How does a binder hold a surface that is both acidic and greasy? The site here offers carboxylates on E24, D26, D28, E73 and E74, most of them in loops, while F25, F31, L70 and several alanines offer patches with no charge to pair with. Exposed backbone runs between them. A good partner has to answer each of these in the right place.

The target is a DUF6457 domain-containing protein from Corynebacterium, and the binder is a nanobody, a single antibody domain that reaches out with three loops, CDR1, CDR2 and CDR3. Both chains are numbered sequentially from their first residue. Structures and binding outcomes alike are computed by a structure prediction model; no assay has measured any of them.

Target sequence: MSDKKNTDAEITSAHAWLEAVSAEFDADPQFIRSLTRELLDLTKHVAHGPSRPAAPLTAFLVGVAAGKKLSGEESTEEAATATREKIDAVEALLTRYQGGAHRTNEEQNS

Starting binder sequence: QVQLQESGGGLVQAGGSLRLSCAASEHSISTYTMGWFRQAPGKEREFVAAISPTGRSTYYADSVKGRFTISRDNAKRTQYLQMSSLKPEDTAVYYCAAGRVLFGRIRPSNAQYWGQGTQVTVSS

Structure prediction before any mutation:
Amino acid sequence: MSDKKNTDAEITSAHAWLEAVSAEFDADPQFIRSLTRELLDLTKHVAHGPSRPAAPLTAFLVGVAAGKKLSGEESTEEAATATREKIDAVEALLTRYQGGAHRTNEEQNS
Amino acid sequence: QVQLQESGGGLVQAGGSLRLSCAASEHSISTYTMGWFRQAPGKEREFVAAISPTGRSTYYADSVKGRFTISRDNAKRTQYLQMSSLKPEDTAVYYCAAGRVLFGRIRPSNAQYWGQGTQVTVSS
């Protein structure tokens, strides 16, 4: 059972920090704000599935893959949409990876 | 809702200078990329210059590099276009624009707010 009582406070604190980080990169803070819950969910799924240390590294690779597809002329919303496509691809990979691991364990136990 | 209003346009001799201003109605403009576009009669609207929300990054069309300078003062909710060494080819209606873009570059298709335009006429 996840503890929800501090989740909104943690997200508020993350927004304030990420505004500062966005300003450092001269980037629109709305970009990361619009993706925050999705990226947090992705890192949670990776951490509780394949590997806890892989969670932040997976998010980093998502950012690199999304950035490769951006010309720099996209609206913030368009950039967020392109990034969601990469998040969705990794979520699909996670499902196949967990399904494969689960099936492999069943084969070992039979 | 953000409203943008240009000023400073007019008639100037070739080789002269003008400074355009674009004032915004809301302080939230400080989080927007701002820019200038221009449209000459019978031509498509073209990019002139853009400036990031903090003012740290600026971008210019090749045709104006070295002659035009964009800046902004977020405390005054205003951006500026300093135009120097003006040529007859710079004659156009100049539009202020603002949009949310991840990094620094604004296009007509992703600009959320537009000014009404100010005429700049450069005579020989």

In the starting model, the binder's CDR2 gathers around the target's D26: S52, T54 and S57 hydrogen-bond to it, and R56 reaches the backbone of A23 and E24. In CDR3, R100 forms a salt bridge with D28, L102 sits against F31 and A79, F103 touches A27, R107 pairs with E73, and N110 bonds to the backbone of E73. The backbone of R100, V101 and L102 adds hydrogen bonds to T76 and D28.

Each step tries an edit on the reference, the best design so far. The reference changes only when an edit is predicted to improve on it.

What consequence does R107N, in the binder's CDR3, have for binding to the target?

Prediction: None; binding is expected to stay about the same. R107 has a salt bridge with the target's E73, and N107 only grazes that residue. Elsewhere R100 gains contact with Q30, and the backbone of L102 gains a hydrogen bond to T76. Perhaps these gains offset the lost charge pair. The reference keeps R107.

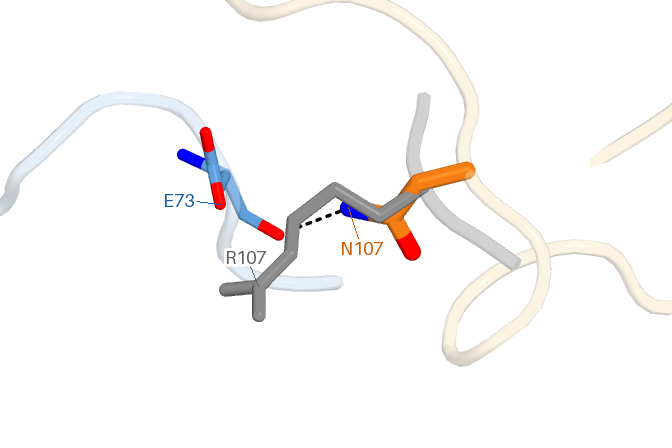
Close-up of R107N, with the old side chain in gray, the new one in orange and the target's E73 in blue. Dashes in these pictures mark polar contacts in a single prediction; the text follows the consensus of the predictions, so the two can differ.

Now move to CDR2. How would you rate T54S as a modification to the binder's binding?

Prediction: Neutral, most likely. T54 hydrogen-bonds to the target's D26, and S54 does the same. Both side chains carry a hydroxyl, which is probably why the swap costs so little. The reference keeps T54.

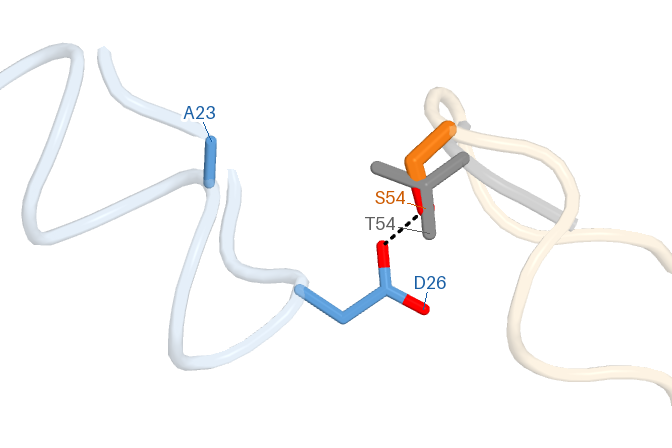
Close-up of T54S beside the target's A23 and D26.

Does the L102S variant, changed in the middle of CDR3, bind the target more tightly than the reference does?

Prediction: No, far less tightly. L102 rests on the target's F31 and A79, while its backbone bonds to that of D28. For S102 the model settles on no reliable placement, so there are no new contacts to read. A likely reason is that a small polar side chain cannot replace leucine's greasy contact. The reference keeps L102.

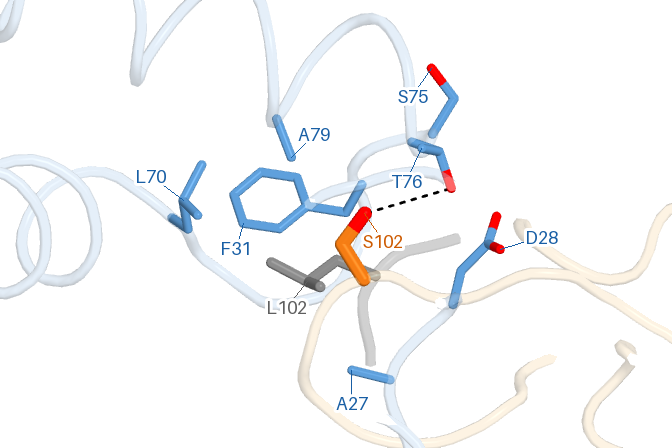
Close-up of L102S with the target's A27, D28, F31, L70, S75, T76 and A79.

What consequence does R56Y+R100H+R107A, one edit in CDR2 and two in CDR3, have for binding?

Prediction: Binding becomes weaker. Three arginines leave together: R56 from the backbone of the target's A23 and E24, R100 from its salt bridge with D28, and R107 from its salt bridge with E73. The variant's pose is too uncertain to show what replaces them. Losing positive charge beside an acidic site may well hurt, but the step cannot say which edit matters most. All three arginines stay in the reference.

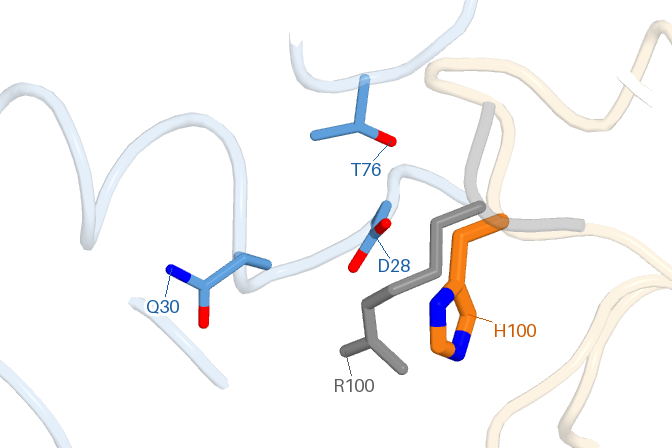
Close-up of R100H, one of three edits made together, with the target's D28, Q30 and T76.

Return to position 107 alone. How would you rate R107F?

Prediction: Beneficial, most likely. F107 gives up the salt bridge but still lies against the target's E73. Nearby, S109 now hydrogen-bonds to the backbone of E73, and N110 reaches E74 as well, including its backbone. The improvement may come from these neighboring contacts rather than from the ring itself. F107 enters the reference.

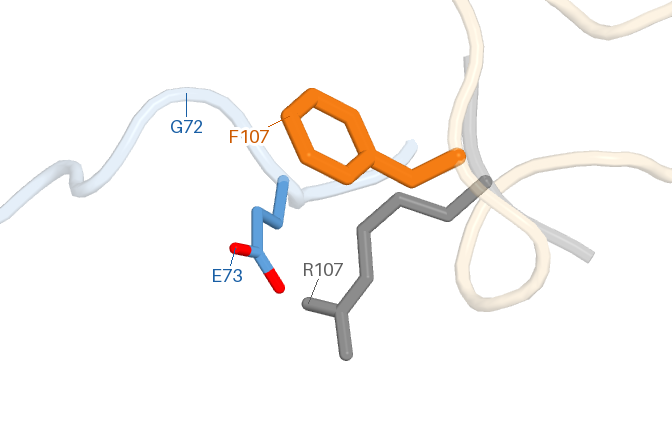
Close-up of R107F beside the target's G72 and E73.

Does the T31S+R100Y+F107Q variant, with one edit in CDR1 and two in CDR3, bind more tightly than the reference?

Prediction: No, far less tightly. In the reference, T31 only brushes the target's D28, R100 pairs with D28, and F107 lies against E73. The variant has no trustworthy pose. Tyrosine has no positive charge to offer D28, a plausible part of the loss, but the three edits cannot be separated. The reference keeps T31, R100 and F107.

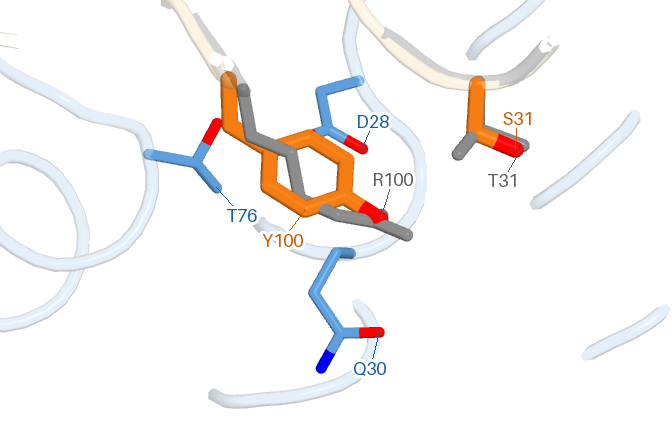
Close-up of R100Y and T31S, laid onto the earlier design's pose, with the target's D28, Q30 and T76.

What consequence does S109M, near the end of CDR3, have for binding?

Prediction: Binding becomes weaker. The side chain of S109 hydrogen-bonds to the backbone of the target's E73; M109 makes only slight contact there. Methionine is larger and has no hydroxyl, so it probably cannot replace that bond. The reference keeps S109.

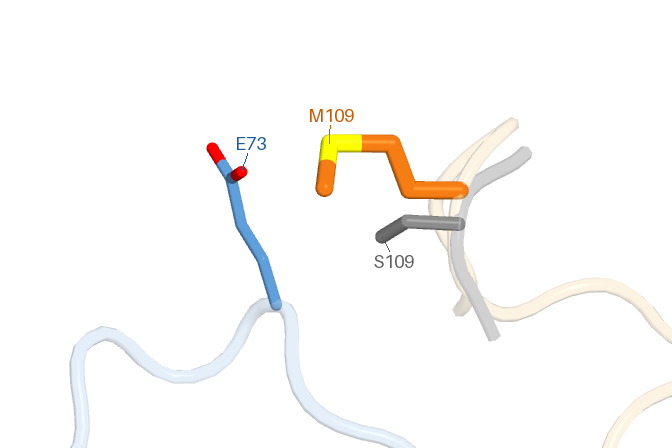
Close-up of S109M beside the target's E73.

How would you rate T31P+P53W+S57G, which changes CDR1 once and CDR2 twice?

Prediction: Beneficial, most likely. P31 touches the target's D28 as lightly as T31 did. W53 goes from almost no contact to lying against A23, A27 and P29, with a hydrogen bond to the backbone of A27. G57 loses the serine's side-chain bond to D26 but bonds to it through its own backbone, and T54 now touches A23. The tryptophan's broad surface is the most visible gain, yet no single edit can claim the credit. All three enter the reference.

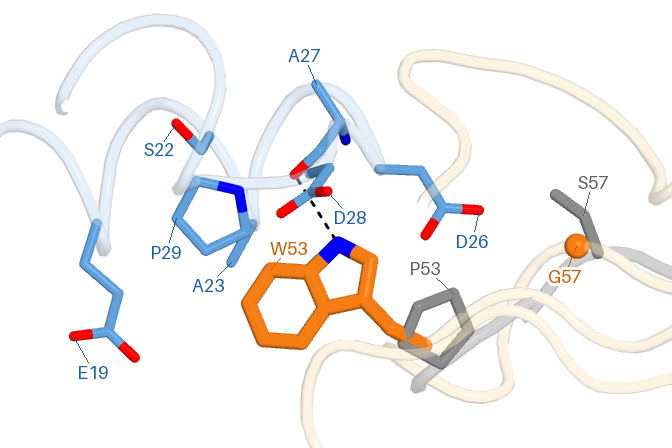
Close-up of P53W and S57G with the target's E19, S22, A23, D26, A27, D28 and P29.

Does the T54V+R56N+F107H variant, with two edits in CDR2 and one in CDR3, bind more tightly than the reference?

Prediction: No, far less tightly. V54 still touches the target's A23 but loses the hydrogen bond to D26. N56 no longer reaches the backbone of A23 and E24, while H107 stays against E73. The visible losses are therefore in CDR2, where valine has no polar group to offer D26. The share of each edit remains unknown. The reference keeps T54, R56 and F107.

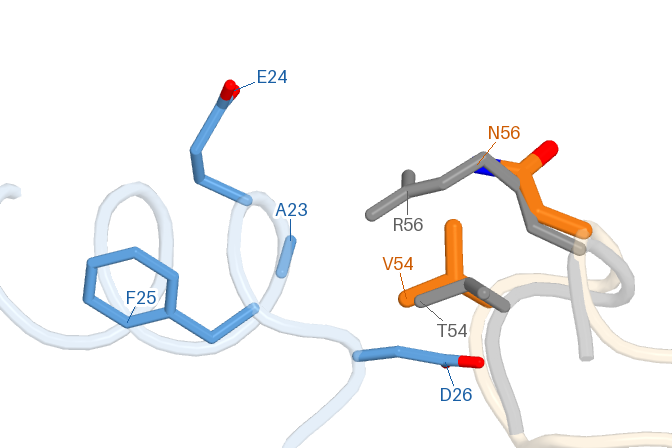
Close-up of T54V and R56N with the target's A23, E24, F25 and D26.

What consequence does F107R, which puts back the starting residue, have for binding?

Prediction: None; binding is expected to be about unchanged. R107 regains its salt bridge with the target's E73 and adds a hydrogen bond to the backbone of G72. S109 gains a bond to E73, but N110 loses its own contacts with that residue. Gains and losses seem to balance, so position 107 may tolerate either a ring or a charge in this setting. The reference keeps F107.

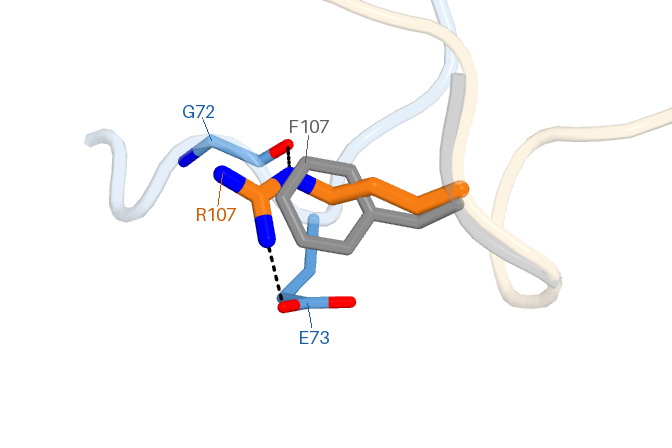
Close-up of F107R beside the target's G72 and E73.

How would you rate S52P, in CDR2?

Prediction: Harmful, most likely. S52 hydrogen-bonds to the target's D26, whereas P52 merely rests against it. R56 loses its bond to the backbone of E24, and the backbones of G57 and L102 lose bonds to D26 and T76. S109 gains one to E73. Proline's side chain has no hydrogen-bonding group, which fits the loss at D26. The reference keeps S52.

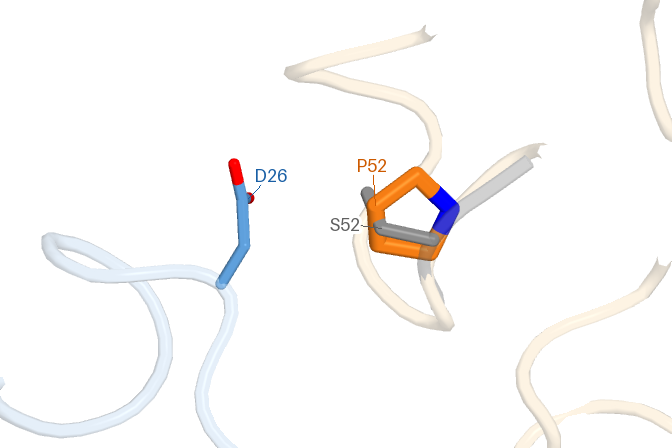
Close-up of S52P beside the target's D26.

Does the S109D variant bind the target more tightly than the reference?

Prediction: No, just about as tightly. D109 loses the serine's hydrogen bond to the backbone of the target's E73, and N110 loses some contact with E73 and E74. Putting a negative charge near two glutamates looks unfavorable, so the contacts do not explain why the predicted cost is so small. The reference keeps S109.

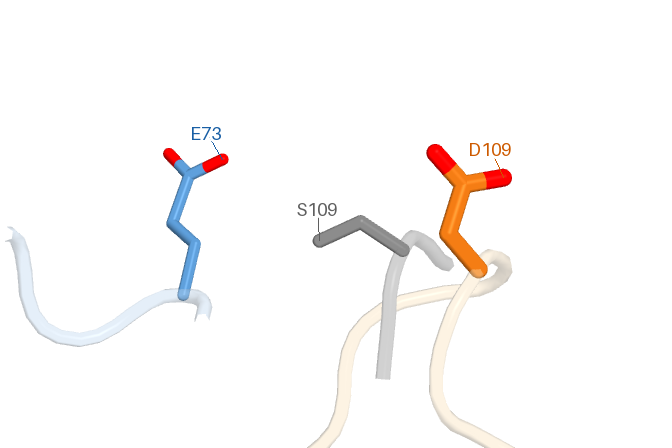
Close-up of S109D beside the target's E73.

What consequence does P31Q+S52E+V101S, with one edit in each CDR, have for binding?

Prediction: Binding becomes far weaker. In the reference, P31 grazes the target's D28, S52 bonds to D26, and the backbone of V101 bonds to T76. The variant has no dependable pose. E52 would bring negative charge toward the negative D26, a likely source of trouble, though the other two edits may contribute. The reference keeps P31, S52 and V101.

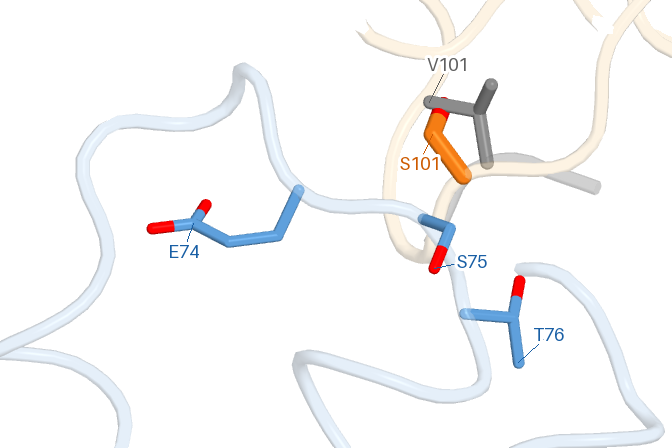
Close-up of V101S, one of three edits made together, with the target's E74, S75 and T76.

How would you rate L102R, given the many acids at this site?

Prediction: Very harmful, most likely. R102 still lies against the target's F31 and A79, adds L70, and keeps its backbone bonds to D28 and T76. P31 also gains contact with P29. But R56, R100 and S109 each lose a hydrogen bond, to E24, T76 and E73 respectively. A charged group among greasy residues is probably poorly suited, even with acids close by. The reference keeps L102.

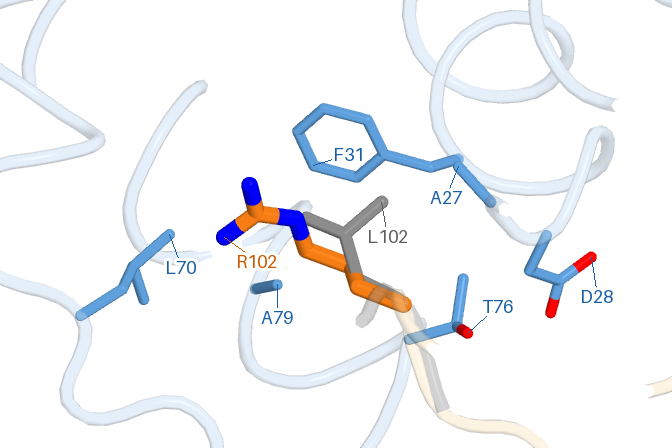
Close-up of L102R with the target's A27, D28, F31, L70, T76 and A79.

Does the W53P variant, edited in CDR2, bind more tightly than the reference?

Prediction: No, less tightly. W53 lies against the target's A23, A27 and P29 and bonds to the backbone of A27. P53 has no lasting contact, and T54 lets go of A23. The smaller proline probably cannot cover the surface that tryptophan covers. The reference keeps W53.

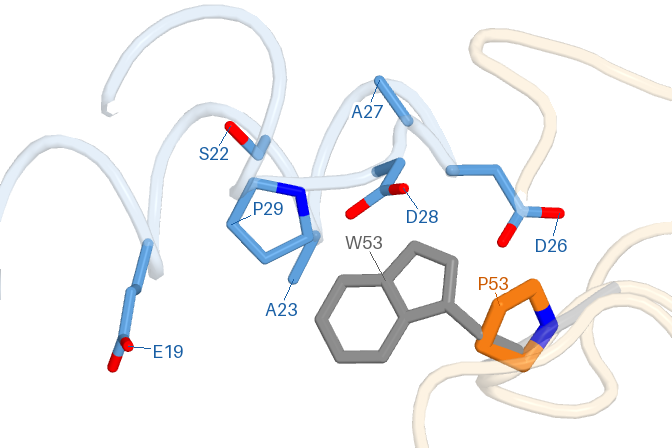
Close-up of W53P with the target's E19, S22, A23, D26, A27, D28 and P29.

What consequence does S52R, also in CDR2, have for binding?

Prediction: Binding becomes stronger. S52 makes one hydrogen bond to the target's D26. R52 forms a salt bridge with it, rests against it and bonds to its backbone. A positive side chain facing an aspartate is the likely reason. R52 enters the reference.

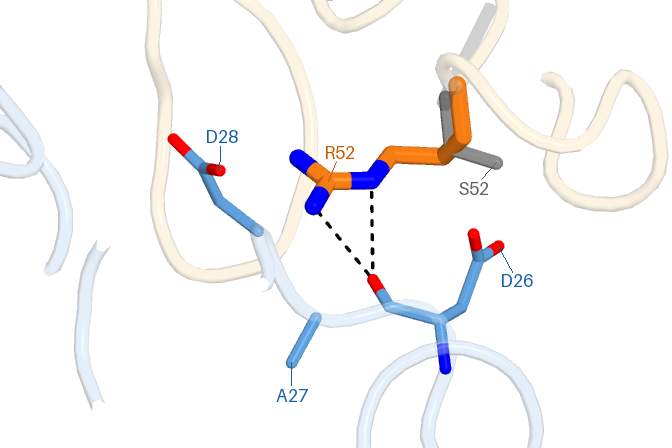
Close-up of S52R with the target's D26, A27 and D28.

If positive charge helps, is any positive residue enough? How would you rate R52K+R56K+R100K?

Prediction: Very harmful, most likely. K52 still touches the target's D26 but loses the salt bridge and the backbone bond. K56 loses its hold on the backbone of A23. K100 keeps its own backbone bonds to T76 but gives up the salt bridge with D28 and contact with Q30. Lysine matches arginine's charge but has fewer hydrogen-bonding groups, which may explain much of this. The three effects are not separated, and the reference keeps all three arginines.

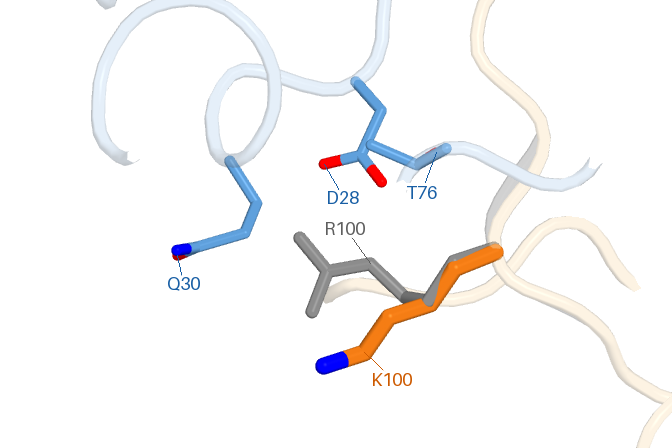
Close-up of R100K, one of three edits made together, with the target's D28, Q30 and T76.

Does the T54S+R100E+L102D variant, with one edit in CDR2 and two in CDR3, bind more tightly than the reference?

Prediction: No, far less tightly. The reference has T54 bonded to the target's D26, R100 paired with D28, and L102 against F31. The variant's pose cannot be trusted. T54S alone made little difference on the starting design, so suspicion falls on the two new acids, which put negative charge near D28 and in a greasy contact. That remains an inference. The reference keeps T54, R100 and L102.

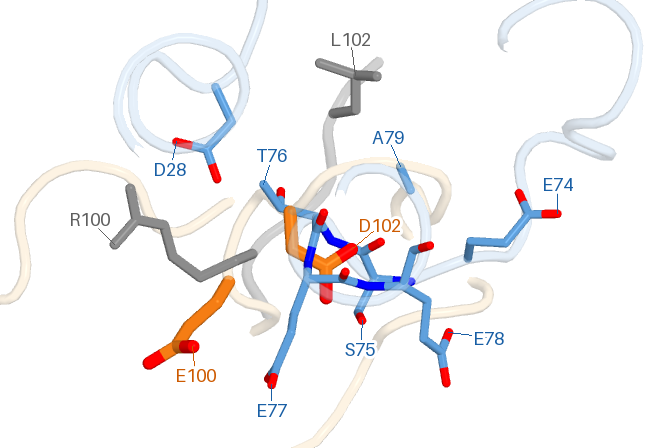
Close-up of L102D and R100E, laid onto the earlier design's pose, with the target's D28, E74, S75, T76, E77, E78 and A79.

The reference now carries R52 beside W53. What consequence does W53P have for binding in this setting?

Prediction: Binding becomes stronger. P53 loses the tryptophan's contacts with the target's A23, A27 and P29 and its bond to the backbone of A27. T54 and G57 also lose their bonds to D26. The contacts do not explain the gain. What can be said is that the same edit was predicted to weaken binding when residue 52 was serine, so the value of W53 seems to depend on its surroundings. P53, the starting residue, returns to the reference.

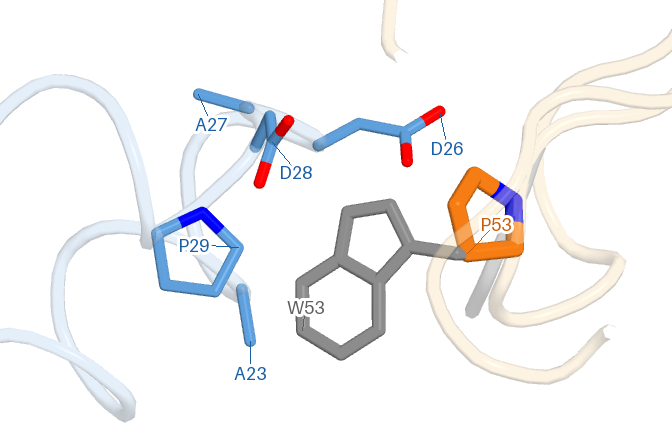
Close-up of W53P, made with R52 present, with the target's A23, D26, A27, D28 and P29.

That reference is the overall best, predicted to bind far better than the starting design. It differs from the start by T31P+S52R+S57G+R107F.

Final binder sequence: QVQLQESGGGLVQAGGSLRLSCAASEHSISPYTMGWFRQAPGKEREFVAAIRPTGRGTYYADSVKGRFTISRDNAKRTQYLQMSSLKPEDTAVYYCAAGRVLFGRIFPSNAQYWGQGTQVTVSS

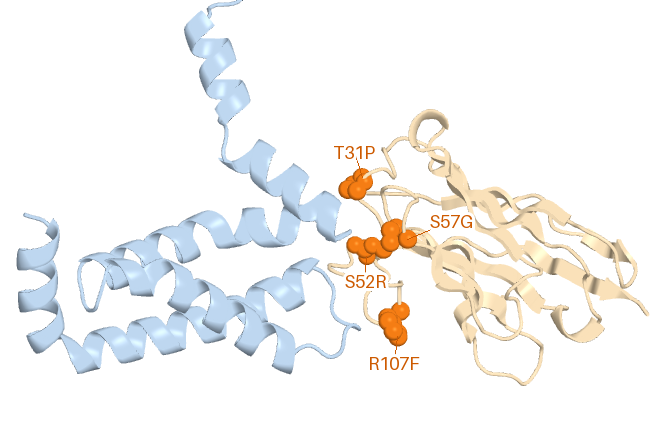
The whole final complex, with the target in pale blue, the binder in pale orange and the side chains that differ from the start as orange spheres.

So what does this target want from a binder? At position 52, the predictions favor arginine, which can answer the charge of the target's D26. Proline there is predicted to be worse, and glutamate and lysine appear only in failing combinations. Arginine also looks right at 56, reaching the backbone of A23, and at 100, facing D28. Every replacement tried at those two positions came with other edits, so their individual worth is likely but not isolated.

At 102, the predictions favor a greasy leucine against F31. Serine and arginine each cost a great deal on their own, and aspartate fails in company. Around it, the backbone of residues 100 to 102 supplies bonds to T76 and D28 that any edit should leave undisturbed.

Position 107 is more forgiving. Phenylalanine improves on arginine in the starting design, yet the two come out about even later, and asparagine matches arginine at the start. At 109, a small polar serine is favored over methionine, while aspartate is tolerated. At 54, serine can stand in for threonine, at least in the starting design.

What should be avoided? Negative charge facing D26 or D28 is a poor bet, and so is polarity or charge in place of L102. Nor should contacts simply be counted: W53 gains several, yet its predicted value reverses once R52 is present. An edit is best judged again whenever its neighbors change.